The starting design is a 112-residue nanobody, modelled against a DUF695 domain-containing protein from Cytophagales, where it rests on a patch made mostly of strands and loops.

Target sequence: MTHPFYEFTIHNEALRFEFISVSQRVIRKVIVYQKLPFPNAYNLALGDIDEQGKADFEVTSDNGDRDYILATVIQTLIAFFEKHPRATVFITGSTPSRTRLYQAVIARELAEIQKRFEISGVTEMGDEPFRKGAPYKAFVISPK

Starting nanobody: EVQLVESGGGLVQAGGSLRLSCVASGINIEDDMLAWYRQPPGNERDWVATILFGLTFYADSVKGRFTVSRDNAKNTLYLQMNSLEPEDTATYYCWDHDNDIWGQGTLVTVSS

Predicted complex (target, then binder):
């Protein structure tokens, strides 16, 4: 990817990544790979960090820098899979609008993502290789 | 106000079948990652099965015997358990990952 990304700090054996989004505002952000209750599975969550250091994953501020955020997420995926090479990462939107946002971003960068990762879209019928324009409910990312 | 309620547990002979239900109220579960866990007597909770939309995952010990499903119109998660073994004896819990809410559990006893 040729897009610039935010420099981040790595915590918890590459399960937590903190950075500062600097655009319309200055927003402390966190990316967390949450261990799911079945083997080798993690949920990717993006959130904001408040003044007390608490992360909020339910409401994520839009700072007008979505391409920088995606590029940052991709870099954290690289670091995460270096530490957790057998893992599978799930991405779900908390709302249909957030899911469509994630899908649009993934579709724009699909060629770059596919250089390093396998990415699938999830439907009510199961999963399939990600296709631009298909109606997905969630996304699954794994190393090639 | 927000709760998950399991039902359908009971006593069943080995080789038998049972269907568990988990009815959600106060939340809509159709977009959530949902799971079944079980806690055998005197042991920790073990993962059994997970569903996210049409995608399902199973613990090796139940694969091919158990089927997780859901009915969004009824806001209900199901676990169909076939070919039951005494080792399947446990209290079964449903869990909504997205809201981090557990049900109270339903006891399944499989007799030999």
């Amino acid at each position: 990817m040729t897009h610039p990304f935010y420099e981040f700090t790595i915590h918890n054996e590459a399960l937590r990544f903190e950075f500062i989004s600097v655009s319309q505002r200055v927003i402390r952000k966190v990316i967390v790979y949450q261990k799911l209750p079945f083997p080798n599975a993690y949920n990717l969550a993006l959130g904001d960090i408040d003044e007390q250091g608490k992360a909020d994953f339910e409401v994520t501020s839009d700072n007008g820098d979505r391409d920088y955020i995606l590029a940052t997420v991709i870099q954290t995926l690289i670091a995460f899979f270096e530490k957790h090479p057998r893992a599978t990462v799930f991405i779900t939107g908390s709302t249909p609008s957030r899911t469509r946002l994630y899908q649009a971003v993934i579709a724009r960068e699909l060629a770059e993502i596919q250089k390093r990762f396998e990415i699938s879209g999830v439907t009510e019928m199961g999963d399939e290789p990600f296709r631009k324009g298909a109606p997905y409910k969630a996304f699954v990312i794994s190393p090639k | 106000e927000v709760q998950l309620v399991e039902s359908g547990g009971g006593l069943v002979q080995a080789g038998g079948s049972l269907r568990l239900s988990c009815v959600a109220s106060g939340i809509n579960i159709e977009d959530d990652m949902l799971a079944w866990y079980r806690q055998p007597p005197g042991n920790e909770r073990d993962w059994v099965a997970t569903i996210l939309f049409g995608l399902t995952f199973y613990a090796d010990s139940v694969k091919g015997r158990f089927t997780v499903s859901r009915d969004n119109a009824k806001n209900t998660l199901y676990l169909q358990m076939n070919s039951l073994e005494p080792e399947d004896t446990a209290t079964y819990y449903c869990w909504d990952h997205d809201n981090d809410i557990w049900g109270q559990g339903t006891l399944v006893t499989v007799s030999s």

All structures and changes in binding described here are computed, and none has been confirmed by measurement. Residues are numbered sequentially along each chain, not by an antibody scheme.

One side of the binder gathers around the target loop running from Leu36 to Pro39, using Met33 of CDR1, Tyr37 and Trp47 of the framework, Thr50 and Phe57 of CDR2, and Trp95 and His97 of CDR3. On the other side, CDR2 residues Phe53, Gly54 and Leu55 lie along the target segment from Val122 to Asp127, and framework Arg70 forms a salt bridge with target Glu124. Each candidate is made from the running best, initially this design, and compared with it.

The first candidate carries p.Phe53Ser, and its predicted affinity for the target worsens greatly. The original CDR2 ring lies against target Val122, Glu124 and Lys137. With serine, the binder cannot be placed reliably on the target, which suggests that the starting interface depends on the surface the ring covers. The replacement is dropped.

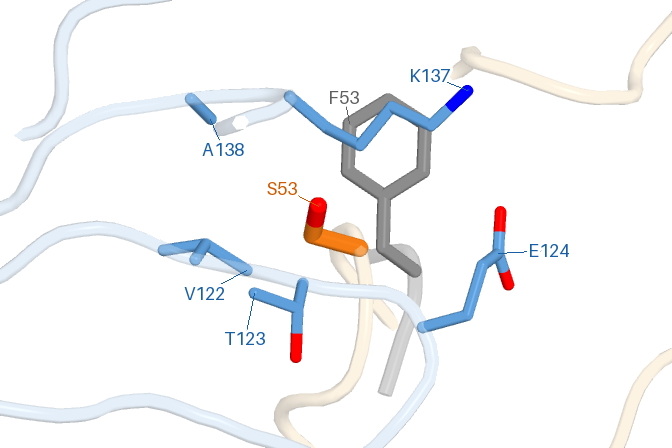
The p.Phe53Ser variant is laid onto the earlier pose, with the old side chain gray, the new one orange, and target residues including Val122, Glu124 and Lys137 blue. In every panel, a dashed line is a polar contact in that particular model; the text counts only contacts that most of the models share.

The pair p.Thr50Val/p.Phe53Tyr is predicted to impair binding. In CDR2, it removes a hydroxyl beside target Phe38 and adds one to the ring facing target Val122, Glu124 and Lys137. Both changes are conservative, yet no dependable complex emerges, and their effects cannot be separated.

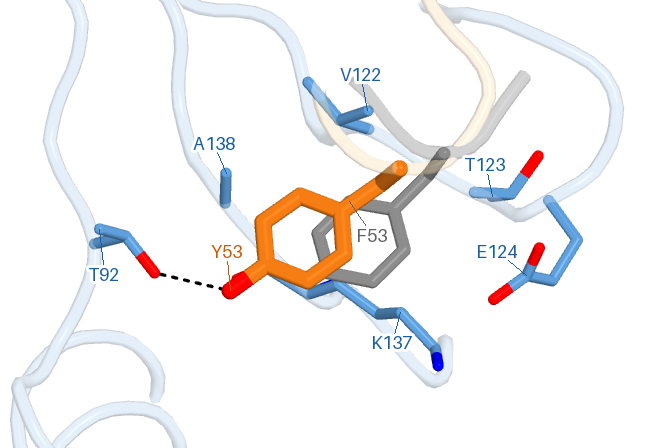
The p.Phe53Tyr replacement is shown near target Val122, Glu124 and Lys137.

The sequence containing p.Gly54Ala is expected to bind the target more loosely. Binder Gly54 makes a backbone-to-backbone hydrogen bond with target Thr123. Glycine fits tight spaces and adopts backbone angles that other residues resist, so even a methyl group may disturb this pairing, although the variant's position is too uncertain to show how.

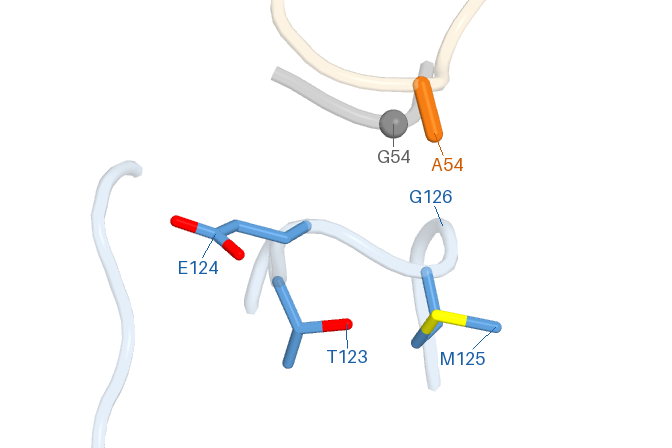
The p.Gly54Ala replacement is shown beside target Thr123 through Gly126.

For p.Thr50Ile/p.Phe57Ile, the computed outcome is a large loss of binding. Both original residues touch target Phe38, and binder Phe57 also reaches target Phe90. Isoleucine branches close to the backbone and may fit poorly against these rings, but there is no trustworthy model of the new contacts. The starting design remains the running best.

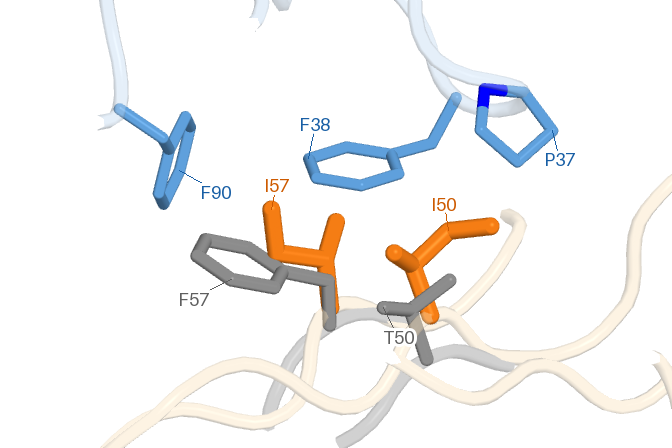
The p.Thr50Ile/p.Phe57Ile variant is laid onto the earlier pose near target Pro37, Phe38 and Phe90.

The p.Phe57Leu/p.His97Phe variant shows improved predicted binding. Binder Leu57 still meets target Phe38 but falls short of Phe90. In CDR3, Phe97 keeps the histidine's contact with target Leu36 and adds Pro37. A more hydrophobic ring plausibly suits this nonpolar loop, though neither replacement is tested alone. Both are carried forward.

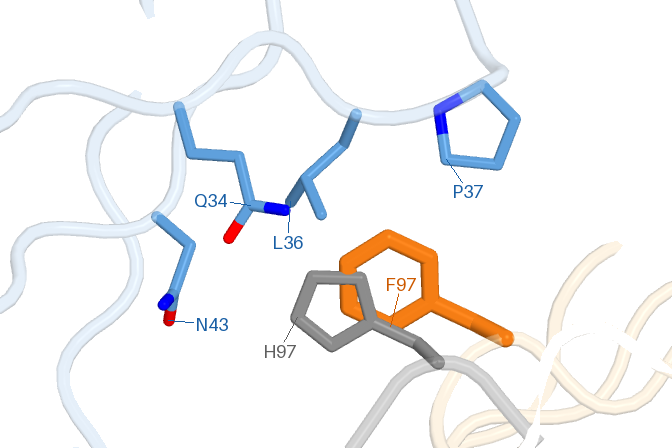
The p.His97Phe replacement is shown with target Gln34, Leu36, Pro37 and Asn43.

The binder bearing p.Asp98Arg is predicted to engage the target more tightly than the running best does. Neither residue makes a persistent target contact at this CDR3 position, so direct contacts do not explain the gain. Elsewhere, binder Trp47 picks up target Pro37, binder Phe53 reaches target Ala138, and binder Phe97 trades target Pro37 for Asn43. The charge reversal may act at a distance or shift the loop. Arg98 is kept.

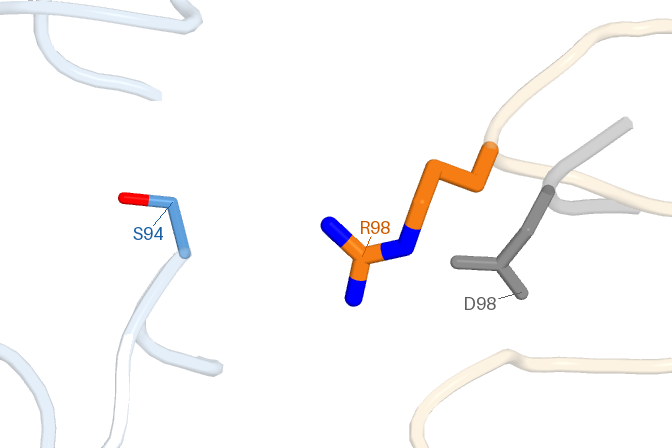
The p.Asp98Arg replacement is shown with target Ser94.

The next candidate applies p.Phe53Ser to this new background, and predicted affinity is roughly maintained. Serine gives up the ring's packing against target Val122, Glu124 and Ala138, keeps Lys137, and hydrogen-bonds to the Thr123 backbone. Binder Asp31 gains a salt bridge to target Lys137 and binder Leu52 takes over target Ala138, while binder Trp47 loses target Pro37. The gains appear to balance the losses, and the running best keeps Phe53.

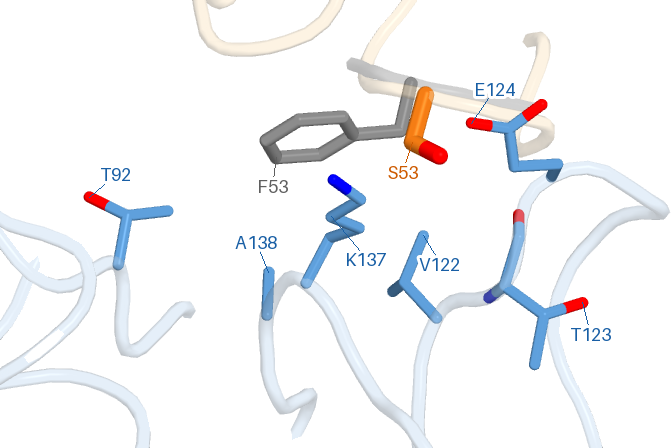
The p.Phe53Ser replacement is shown among target Val122, Thr123, Glu124, Lys137 and Ala138.

The pair p.Gly54Met/p.Phe97Trp is expected to impair binding severely. It puts a long side chain at the backbone contact with target Thr123 and a larger ring against target Leu36 and Asn43. Crowding at either site could explain why no convincing bound arrangement is found. Neither replacement is retained.

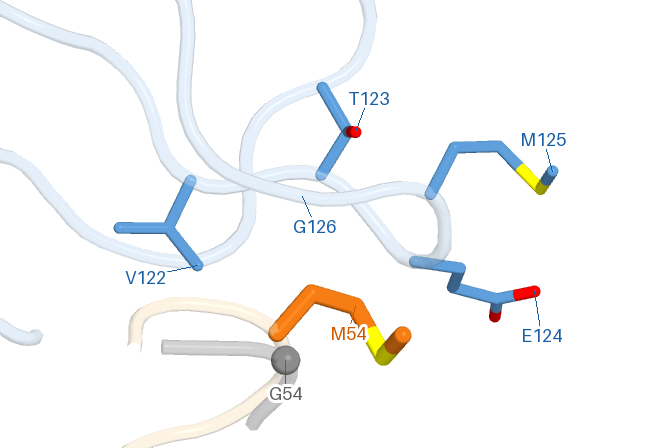
The p.Gly54Met replacement is shown beside target Val122 through Gly126.

The sequence containing p.Gly54Asp/p.Leu57Val is predicted to bind far more loosely. Aspartate brings bulk and negative charge to the pairing with target Thr123, next to the acidic Glu124, while valine shortens the side chain that meets target Phe38. Either could be costly, but the complex is too poorly defined to tell, and the candidate is discarded.

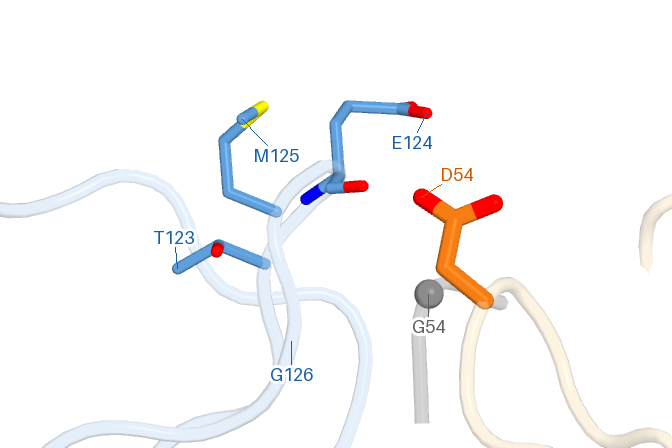
The p.Gly54Asp replacement is shown with target Thr123, Glu124, Met125 and Gly126.

The modelled outcome of p.Phe97Ala/p.Arg98Ser is a large loss of binding. Alanine removes the ring resting on target Leu36 and Asn43, and serine removes a positive charge that has no lasting partner in the running best. The binder no longer has a reliable placement, perhaps for want of either feature. Phe97 and Arg98 stay.

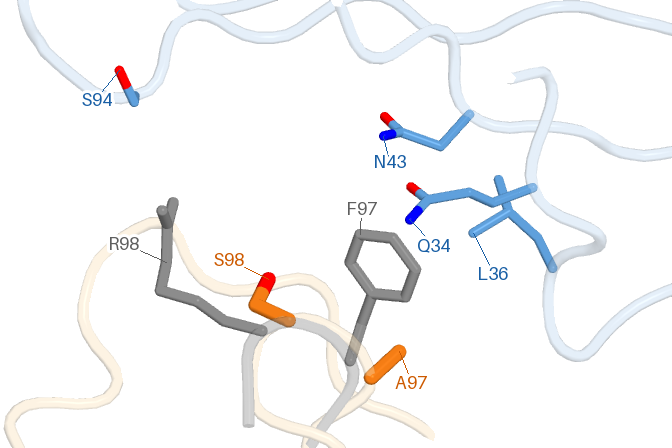
The p.Phe97Ala/p.Arg98Ser variant is laid onto the earlier pose near target Gln34, Leu36, Asn43 and Ser94.

The p.Leu57Phe/p.Asn99Tyr variant shows improved computed binding. The restored ring spans target Phe38 and Phe90, where leucine reaches only Phe38. CDR3 position 99 has no consistent target contact before or after, but its neighbour Arg98 now forms a salt bridge with target Glu58. Binder Leu55 exchanges target Phe90 for Gly126, and binder Tyr37 loses a hydrogen bond to the target Pro37 backbone. Aromatic packing and the new charge pair may both contribute. This candidate becomes the running best.

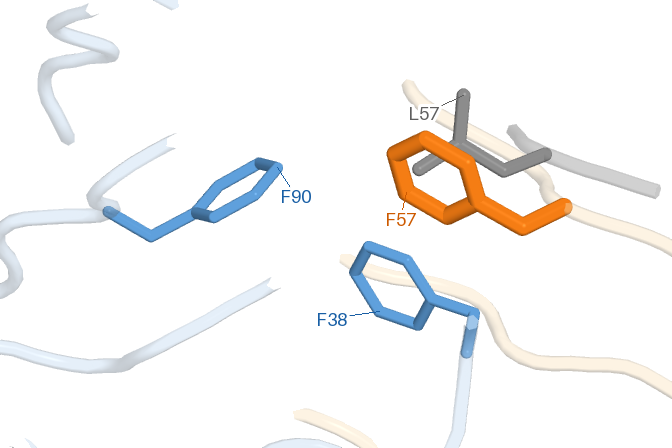
The p.Leu57Phe replacement is shown with target Phe38 and Phe90.

The binder bearing p.Phe53Tyr/p.Gly54Ala is expected to engage the target less tightly than the running best does. Tyrosine keeps the ring's contacts apart from target Ala138. Alanine touches target Met125 but loses the backbone hydrogen bond to Thr123, and the bridge from binder Arg70 to target Glu124 disappears. New packing of binder Met33 against target Phe38 apparently does not compensate.

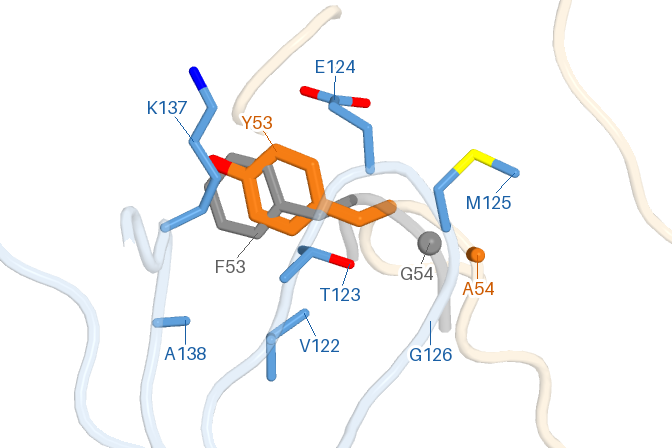
The p.Phe53Tyr/p.Gly54Ala pair is shown with target Val122 through Gly126, Lys137 and Ala138.

With p.Gly54Ala/p.Arg98Lys, predicted affinity worsens. Alanine again exchanges the hydrogen bond to target Thr123 for contact with Met125, and target Glu124 loses both binder Arg70 and Phe53. Lysine preserves the charge at position 98 but only grazes target Glu58. Binder Trp47 gains a hydrogen bond to the target Pro37 backbone, yet the recurring losses suggest that alanine unsettles CDR2. The running best is unchanged.

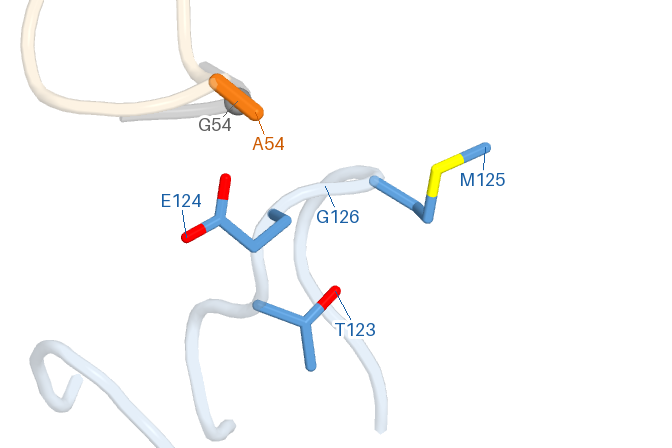
The p.Gly54Ala replacement is shown near target Thr123, Glu124 and Met125.

The pair p.Asp32His/p.Phe53Ser is predicted to improve binding. Serine again replaces the ring's broad packing with a hydrogen bond to the target Thr123 backbone, while still touching Lys137. In CDR1, His32 merely brushes target Ser94, where aspartate has no stable contact. Binder Asp31, however, now meets target Pro96 and forms a salt bridge with Lys137, and binder Leu52 reaches target Thr92. Since serine alone is about neutral in an earlier background, the gain may depend on His32 or on the intervening replacements. Both changes are carried forward.

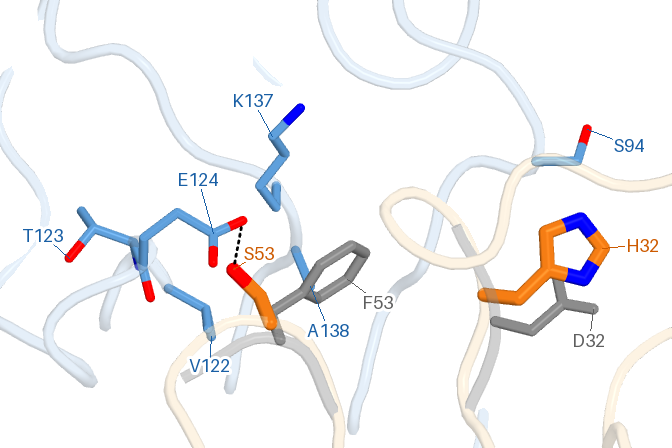
The p.Asp32His/p.Phe53Ser pair is shown with target residues including Ser94, Thr123 and Lys137.

For p.Gly54Leu/p.Phe57Trp, the predicted outcome is a large loss of binding. Leucine lies against target Glu124 and Met125 at the expense of the Thr123 hydrogen bond, whereas tryptophan retains target Phe38 and Phe90. Binder Trp47 and Thr50 gain hydrogen bonds to the target Pro37 backbone, but binder Asp31 leaves target Pro96, and binder Leu52 leaves target Thr92 and Ala138. The added bulk seems to shift the binder, and the pair is dropped.

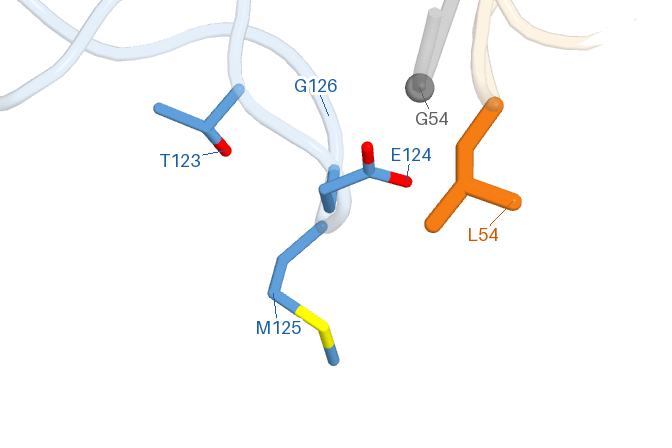
The p.Gly54Leu replacement is shown beside target Thr123 through Gly126.

The p.Phe57Gln variant shows reduced predicted binding. Glutamine keeps target Phe38 but loses Phe90. Binder Leu55 moves from target Gly126 to Phe90, while binder Leu52 loses Phe90 and binder Asp31 loses target Pro96. A flexible polar side chain is probably a poor substitute for a ring at this aromatic patch, and Phe57 stays.

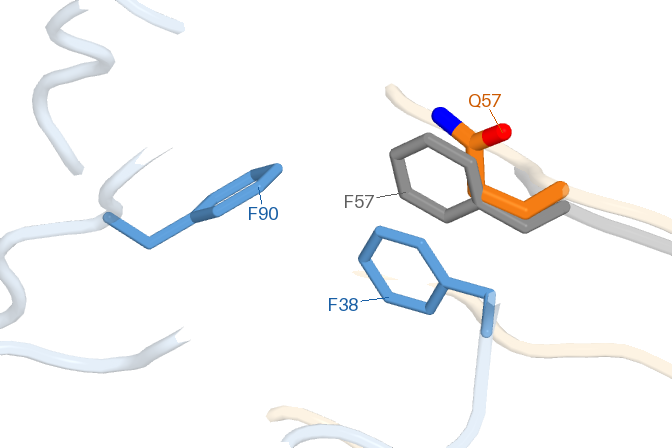
The p.Phe57Gln replacement is shown with target Phe38 and Phe90.

The best design overall is p.Asp32His/p.Phe53Ser/p.His97Phe/p.Asp98Arg/p.Asn99Tyr. Its interface is modelled with confidence, and its predicted binding is far better than that of the starting design.

Final nanobody: EVQLVESGGGLVQAGGSLRLSCVASGINIEDHMLAWYRQPPGNERDWVATILSGLTFYADSVKGRFTVSRDNAKNTLYLQMNSLEPEDTATYYCWDFRYDIWGQGTLVTVSS

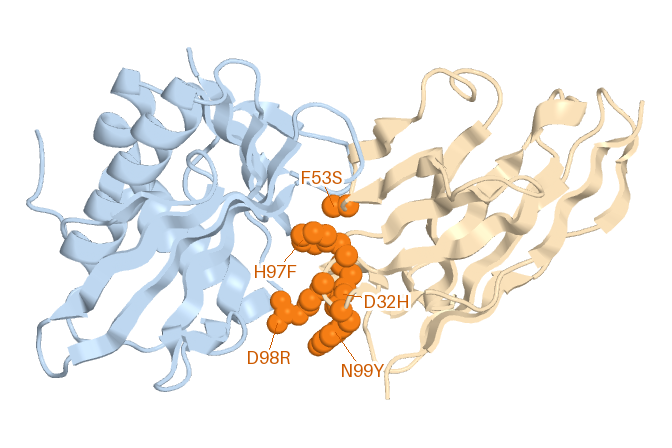
The whole final complex is shown with the target pale blue, the binder pale orange, and side chains that differ from the start as orange spheres.

Against this target, the predictions favor a largely hydrophobic cradle for the Leu36 to Pro39 loop, built from binder Met33, Tyr37, Trp47, Thr50, Phe57, Trp95 and Phe97. Phenylalanine at position 57 covers target Phe38 and Phe90, and at position 97 it meets target Gln34, Leu36 and Asn43. Glutamine at 57 is disfavored. Candidates that replace Thr50 or Phe97, or put valine, isoleucine or tryptophan at 57, also lose, though always with a second replacement present.

Along target Thr123, the predictions favor glycine at binder position 54 for its backbone hydrogen bond, with Leu52 and Leu55 packing nearby. Every candidate with a side chain at 54 fares worse. Position 53 depends on context: the starting design needs its ring, while a small hydrogen-bonding serine serves in later backgrounds where Asp31 and Leu52 take up contacts.

Around these patches, the favored design pairs opposite charges: binder Glu30 and Asp31 with target Lys137, binder Arg70 with target Glu124, and binder Arg98 with target Glu58, the last arginine also hydrogen-bonding to target Ser94. Binder His32 and Tyr99 accompany improvements but make little or no direct contact, so the clearer features to preserve are the aromatic packing, the unobstructed glycine and these salt bridges.